The target is a carrier domain-containing protein from the Parcubacteria group.

Target sequence: MKDAEVKLRKLLSDILKIAPDTITDDTSPETTESWDSFNGLMIAAELEKTYQVEFTMDEIITTKNVGDIKKNLRNHHIDI

Starting nanobody, numbered sequentially along the chain: EVQLVESGGGLVQAGGSLRLSCVASGILYSNYLYAWYRQPPGNERDWVATILKELTVYADSVKGRFTVSRDNAKNTLYLQMNSLEPEDTATYYCWDYYRDIWGQGTLVTVSS

The predicted pose of the binder on its target:
């Protein structure tokens, strides 16, 4: 598992209060009760802080699941 | 070091409105997360609203009544509070997530 994915799993686990090993690319607000609108913005802010990237508004509002997060990180040159 | 100072609190009757300000001594950045929290007397701080870039989200208890905004030219966050209810009585705090700093708070009292 790449270092960036380990960071992502820890970040999501800490905010969403879910076990890191339960996280898949399909993990989403629809599958995760704790992923509400408040925690969604916290995740976006924490991603920018952790990976030192700045997401566009379009990237934030079109994110539907963890797979989309990984895609956005890759677009910002993160090896994940 | 950046400081946050809230103002605009006071006594208002139920159904009334107030606008809170949070003035930063440093730059407010559009890519930073800022939030308003409130602490009712004898209770813990509760989340009220968050702004990140142009995205805003609200606690269910204030949705449709409160609006958070940011004026970066003035280094100021605002909380517009409409249709106030006695349960909105609290000390209101602004929070800068990235710097992890809080203001001292401003007291809002809503009388019935």

None of these binders has been made or tested, so every structure and binding effect here is a computed prediction.

## V57M in the framework

What happens when the binder's V57 becomes methionine? Predicted affinity decreases sharply. The valine rests against the target's S37 and L41, whereas the methionine design cannot be placed on the target reliably. A longer side chain may not fit here, though there is no trustworthy structure to show it. The starting sequence remains the working design.

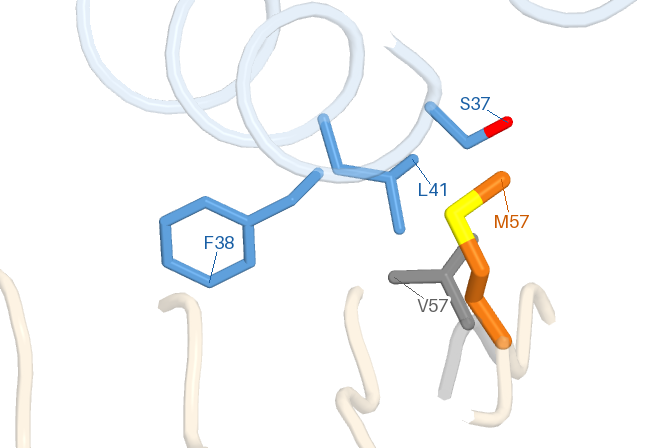
V57M, with the old side chain in gray, the new one in orange, and target residues S37, F38 and L41 in blue. Throughout, dashed lines are the polar contacts of just the one model drawn; the description keeps to bonds found in a majority of the models.

## T50L in CDR2

How does the binder respond to T50L? With a large increase in predicted affinity. Threonine touches only the target's L41, while leucine reaches F38 as well. Trading a small polar side chain for a longer, oily one probably buries these two hydrophobic residues more completely. The working design now carries T50L.

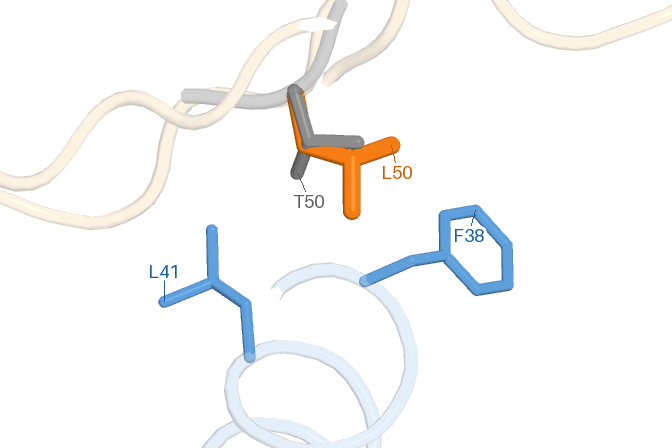
T50L beside the target's F38 and L41.

## N31K in CDR1

Does a positive charge in CDR1, through N31K, make a difference? Predicted affinity is essentially unchanged. Both asparagine and lysine lie against the target's E54, and despite the opposite charges, no salt bridge appears. The working design keeps N31.

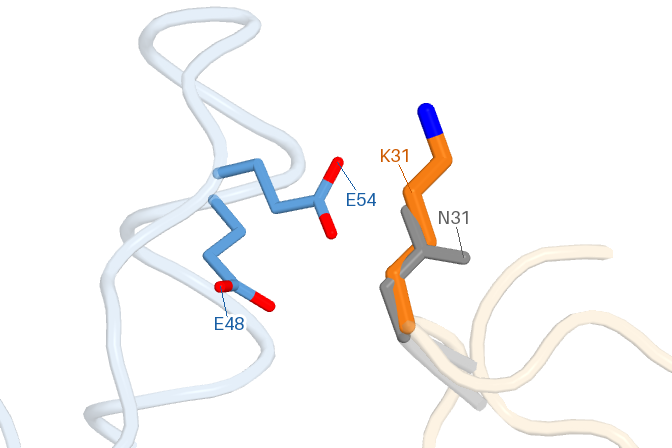
N31K with the target's E48 and E54.

## L55W in CDR2

What does L55W do? It causes a steep decrease in predicted affinity. The binder's L55 sits among the target's L41, M57, I60 and I61, all hydrophobic. Tryptophan keeps the first three, loses I61 and picks up G40. That shift suggests the broad, rigid ring cannot settle where leucine does, and the swap is dropped.

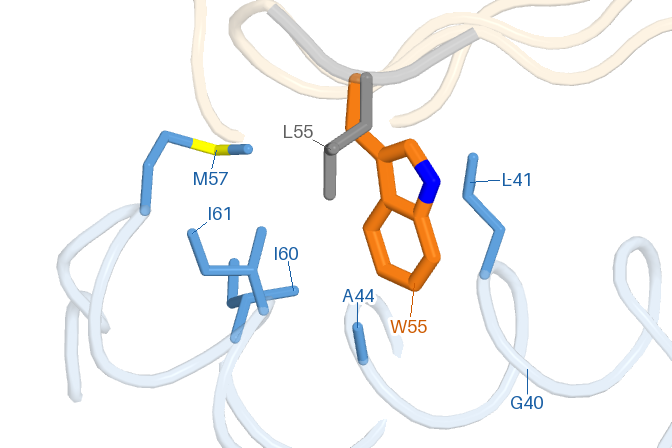
L55W among target residues G40, L41, A44, M57, I60 and I61.

## Lysine at position 50

What if L50K puts a charge at position 50? Predicted affinity decreases greatly. Leucine lies against the target's F38 and L41, but with lysine no dependable binding arrangement emerges. The likely reason is the cost of pulling a charged group out of water and onto a nonpolar surface. L50 stays.

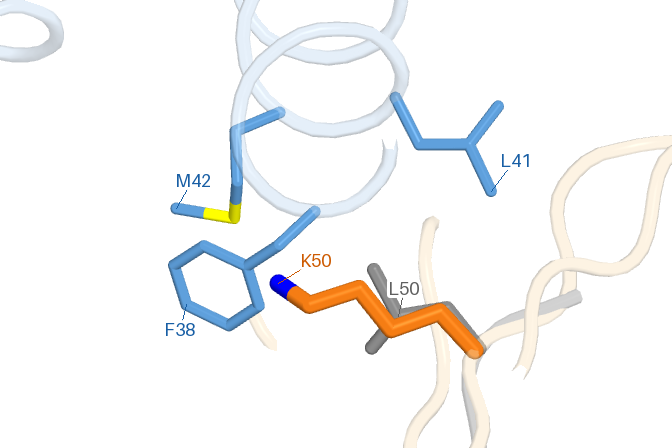
L50K near the target's F38, L41 and M42.

## Tyrosine at position 55

How does a different ring, L55Y, fare? Predicted affinity decreases. Tyrosine keeps leucine's contacts with the target's L41, M57, I60 and I61, and adds a hydrogen bond to the backbone of I61, so the contacts alone don't explain the loss. Perhaps the bond fails to repay the cost of fitting the ring and stripping water from its hydroxyl. The working design keeps L55.

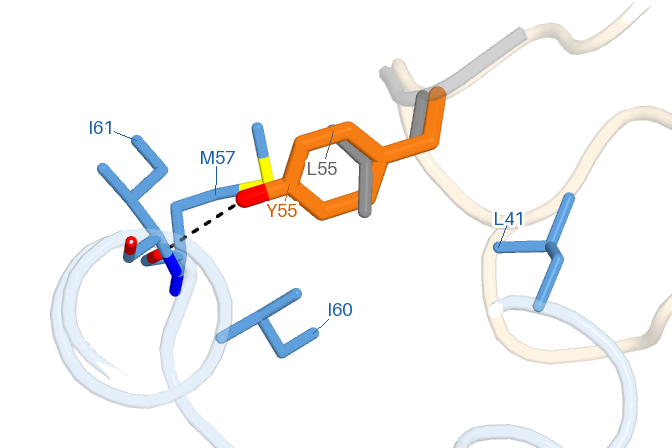
L55Y with the target's L41, M57, I60 and I61.

## Isoleucine at position 50

Does L50I, which exchanges leucine for its isomer, matter? It does: predicted affinity decreases, and leucine is retained. Both side chains touch the target's F38 and L41, so the difference is finer than a change of partners. Isoleucine branches closer to the backbone, which may make the fit less snug.

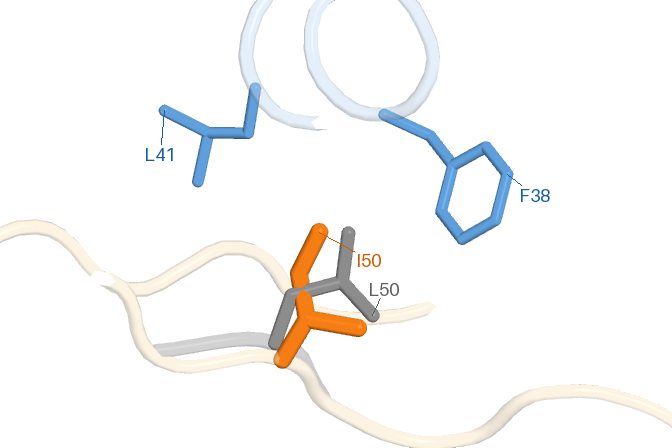
L50I next to the target's F38 and L41.

## Positions 50 and 55 together

What comes of L50I+L55Q? A large decrease in predicted affinity, so neither swap is kept. I50 still meets the target's F38 and L41, while Q55 holds on to L41 and M57 but loses I60 and I61. Since L50I alone costs less, the glutamine probably adds to the damage by bringing a polar amide to a hydrophobic patch.

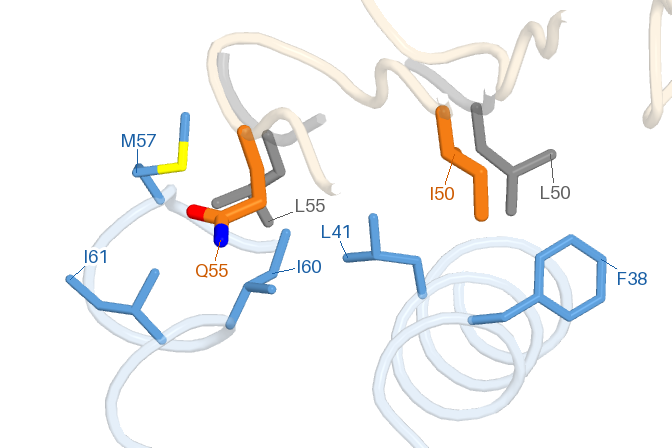
L50I+L55Q with target residues F38, L41, M57, I60 and I61.

## W95V+Y97D in CDR3

What happens when W95V+Y97D replaces two aromatic residues in CDR3? Predicted affinity increases. At position 95, neither the outgoing tryptophan nor the valine makes consistent contact with the target. Y97 lies against the target's M42 and A45 and hydrogen bonds to E46, whereas D97 only grazes M42. Elsewhere, the binder's Y98 gains a backbone hydrogen bond to the target's K49, and the binder's E54 loses contact with the target's M57.

These changes don't readily account for the gain. Smaller side chains may let the loop settle differently, but neither swap can be credited alone. Both join T50L in the working design.

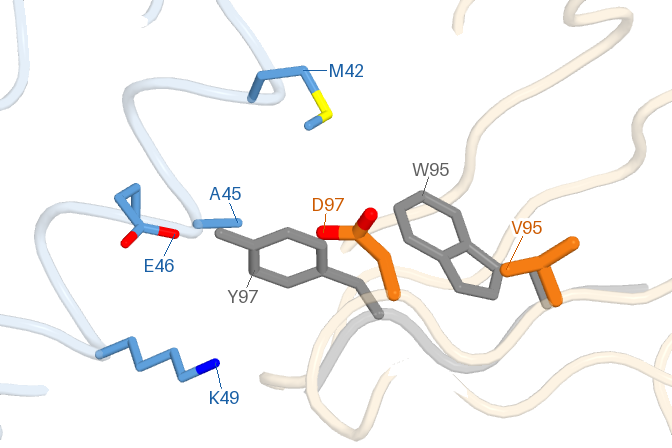
W95V+Y97D with the target's M42, A45, E46 and K49.

## Threonine at position 50

With CDR3 changed, what does the reversal L50T do? Predicted affinity decreases sharply. Threonine only brushes the target's F38 and L41, where leucine sits firmly, and the backbone hydrogen bond between the binder's Y98 and the target's K49 disappears. Leucine's reach still seems to matter, and it stays.

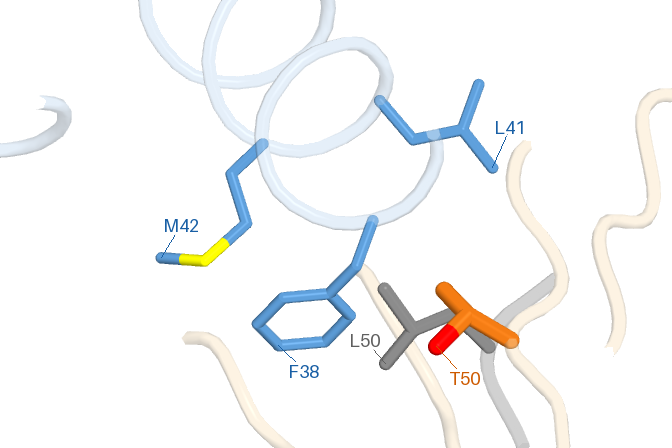
L50T beside the target's F38, L41 and M42.

## Glutamine at position 55

How does L55Q behave as a single swap? The design shows a large decrease in predicted affinity and is set aside. In the working design, L55 touches the target's L41, M57 and I60, while glutamine reaches only L41. This supports the idea that the patch needs a nonpolar partner.

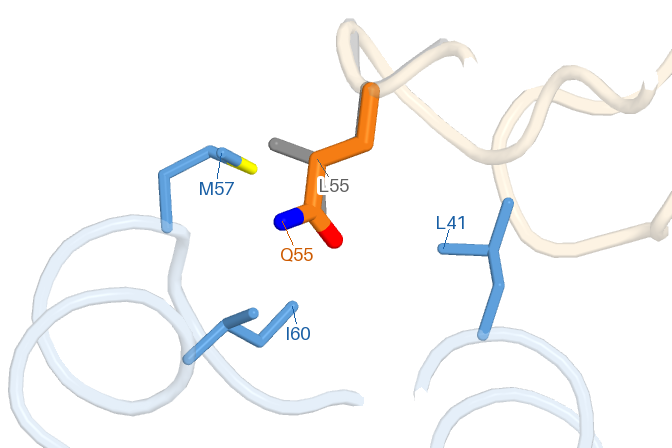
L55Q with the target's L41, M57 and I60.

## Positions 50 and 52 together

What about L50I+L52G? Predicted affinity decreases steeply. The binder's L50 normally covers the target's F38 and L41, and its L52 covers L41, A44 and A45, but this design has no reliable modelled position on the target. Glycine removes a hydrophobic side chain and may loosen CDR2, plausibly compounding the cost of L50I. Neither swap goes forward.

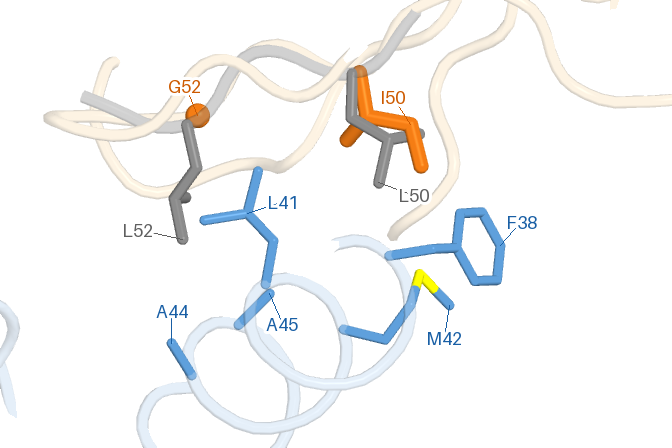
L50I+L52G overlaid on the working design's pose, with target residues F38, L41, M42, A44 and A45.

## Positions 52 and 53 together

How do two neighboring phenylalanines, L52F+K53F, work out? They bring a large decrease in predicted affinity. F52 keeps leucine's contacts with the target's L41, A44 and A45 and adds I60. F53 touches the target's M57 and I60 as lysine does, but cannot form lysine's salt bridge with E48.

Elsewhere, the binder's E54, L55 and V57 gain contacts with the target's M57, I61 and F38 respectively, while its Y98 loses the hydrogen bond to K49. The lost polar interactions may outweigh the added packing, though this design cannot separate the two swaps. The working design is unchanged.

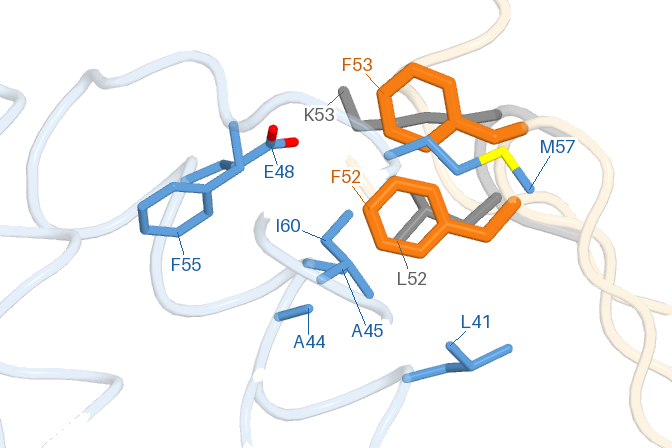
L52F+K53F with target residues L41, A44, A45, E48, F55, M57 and I60.

## L55W with the new CDR3

Does L55W play out differently now that CDR3 has changed? No, predicted affinity again decreases greatly. Tryptophan retains leucine's contacts with the target's L41, M57 and I60 and spreads onto G40 and A44. Touching more residues need not mean fitting better, and the ring may be crowding the target's helix. L55 remains.

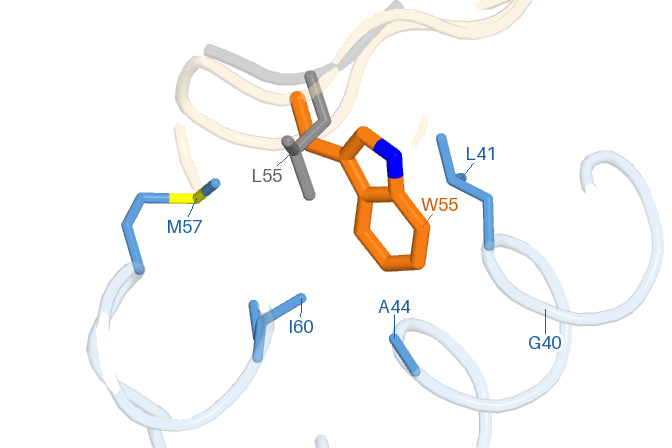
L55W among the target's G40, L41, A44, M57 and I60.

## Phenylalanine at position 52

What does L52F do by itself? Predicted affinity increases. The ring keeps leucine's contacts with the target's L41, A44 and A45 and extends to E48. The two small alanines probably leave a shallow surface that suits a flat side chain. The gain comes even though the binder's D97 now lies near the target's E46, another negative charge.

L52F enters the working design. The result also points to K53F as the harmful part of the earlier pair.

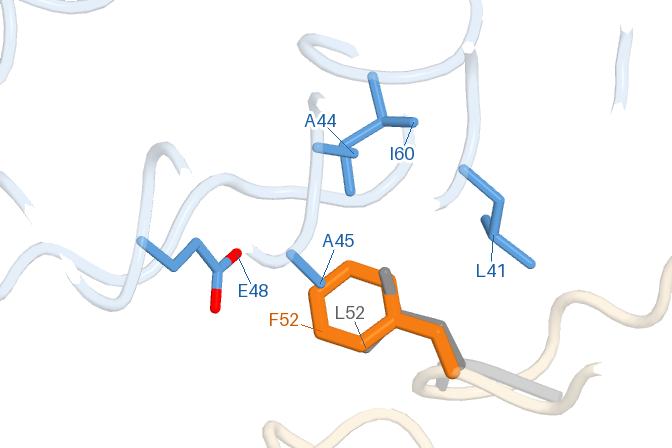
L52F with the target's L41, A44, A45, E48 and I60.

## Proline at position 55

What is the effect of L55P? A sharp decrease in predicted affinity, so leucine stays. L55 now spans the target's L41 and M57, and proline touches only M57. The binder's L33 also loses the target's L41, and its D97 moves away from M42 and E46. Proline's short ring and constrained backbone may reshape CDR2, costing more than any relief from charge repulsion returns.

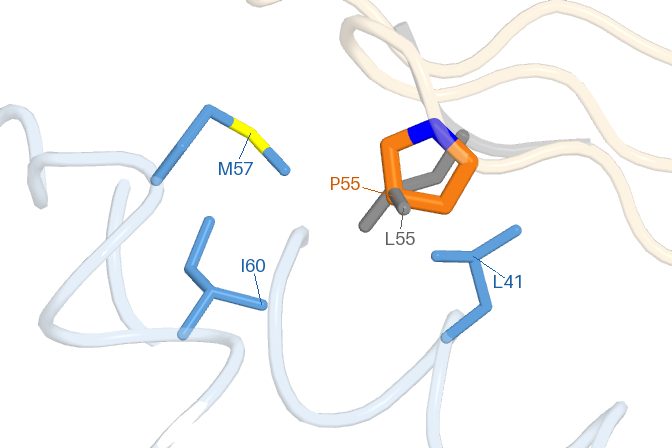
L55P near the target's L41, M57 and I60.

## L55Y alongside F52

How does L55Y fare with F52 in place? Predicted affinity decreases, as it does without it. Tyrosine keeps the target's L41 and M57 and adds I60. Meanwhile, the binder's K53 leaves M57 and I60 and gains a hydrogen bond to the backbone of the target's F55. The ring may be competing with that lysine for space, another hint that leucine's compact shape fits better. The swap is not adopted.

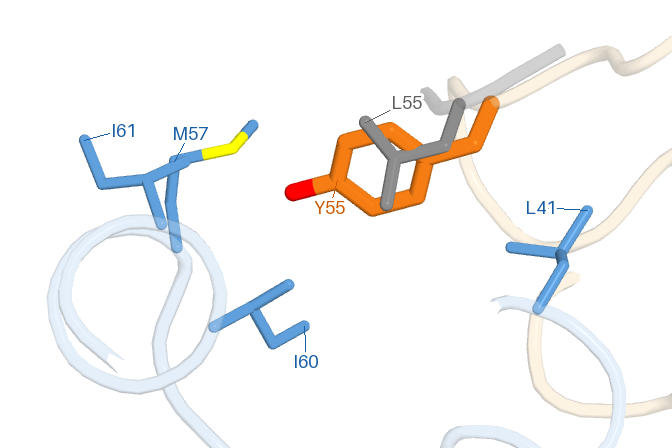
L55Y beside the target's L41, M57, I60 and I61.

## Isoleucine at position 53

What happens with K53I? Predicted affinity decreases by a wide margin. Lysine pairs its charged tip with the target's E48 and also lies against M57 and I60. Isoleucine loses the salt bridge and merely skims the target's E48, F55, M57 and I60.

The binder's N31 gains packing and a hydrogen bond with the target's E54, and its F52 reaches I60, while its L50 loses M42. Those gains apparently cannot replace lysine's combination of charge and length, and K53 is kept.

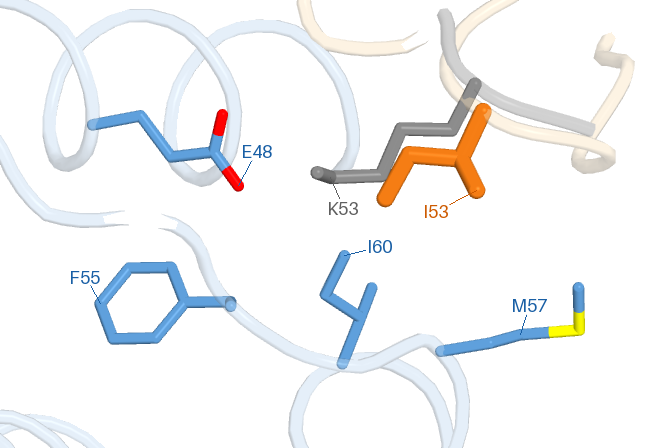
K53I with the target's E48, F55, M57 and I60.

## The final design

The best design overall is T50L+L52F+W95V+Y97D. Its predicted affinity is far higher than that of the starting nanobody, and its interface is modelled with confidence.

Final sequence: EVQLVESGGGLVQAGGSLRLSCVASGILYSNYLYAWYRQPPGNERDWVALIFKELTVYADSVKGRFTVSRDNAKNTLYLQMNSLEPEDTATYYCVDDYRDIWGQGTLVTVSS

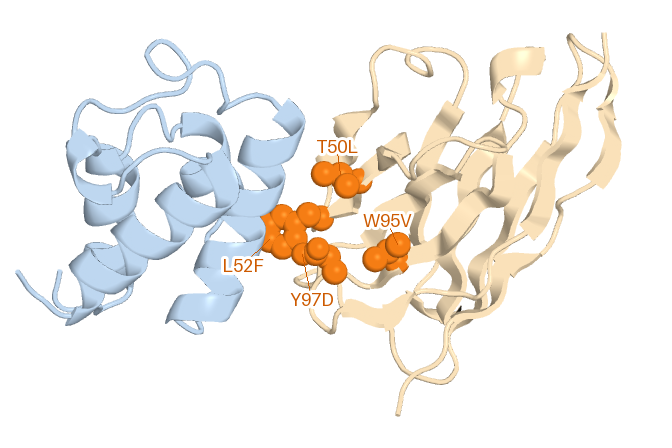
The whole final complex, with the target in pale blue, the binder in pale orange, and side chains that differ from the start as orange spheres.

## What this target wants

The predictions favor a binder that covers the hydrophobic surface around the target's L41 with closely fitting side chains, mostly from CDR2. Of the residues tried, leucine does best at binder position 50, against the target's F38, L41 and M42, and at position 55, against L41 and M57. Position 52 favors phenylalanine over the target's A44 and A45, and position 53 favors lysine, with its salt bridge to E48.

Around this core, the binder's L33, W47 and V57 add packing, and its Y98 holds the target's K49. In CDR3, V95 and D97 are favored as a pair, for reasons the contacts leave unclear.

The predictions argue against lysine, threonine or even isoleucine at binder position 50, and against tryptophan, tyrosine, glutamine or proline at 55. They also disfavor hydrophobic replacements for K53, methionine at 57, and probably glycine at 52. Shape appears to count as much as hydrophobicity on this surface, so an extra contact or hydrogen bond is not enough reason to keep a swap.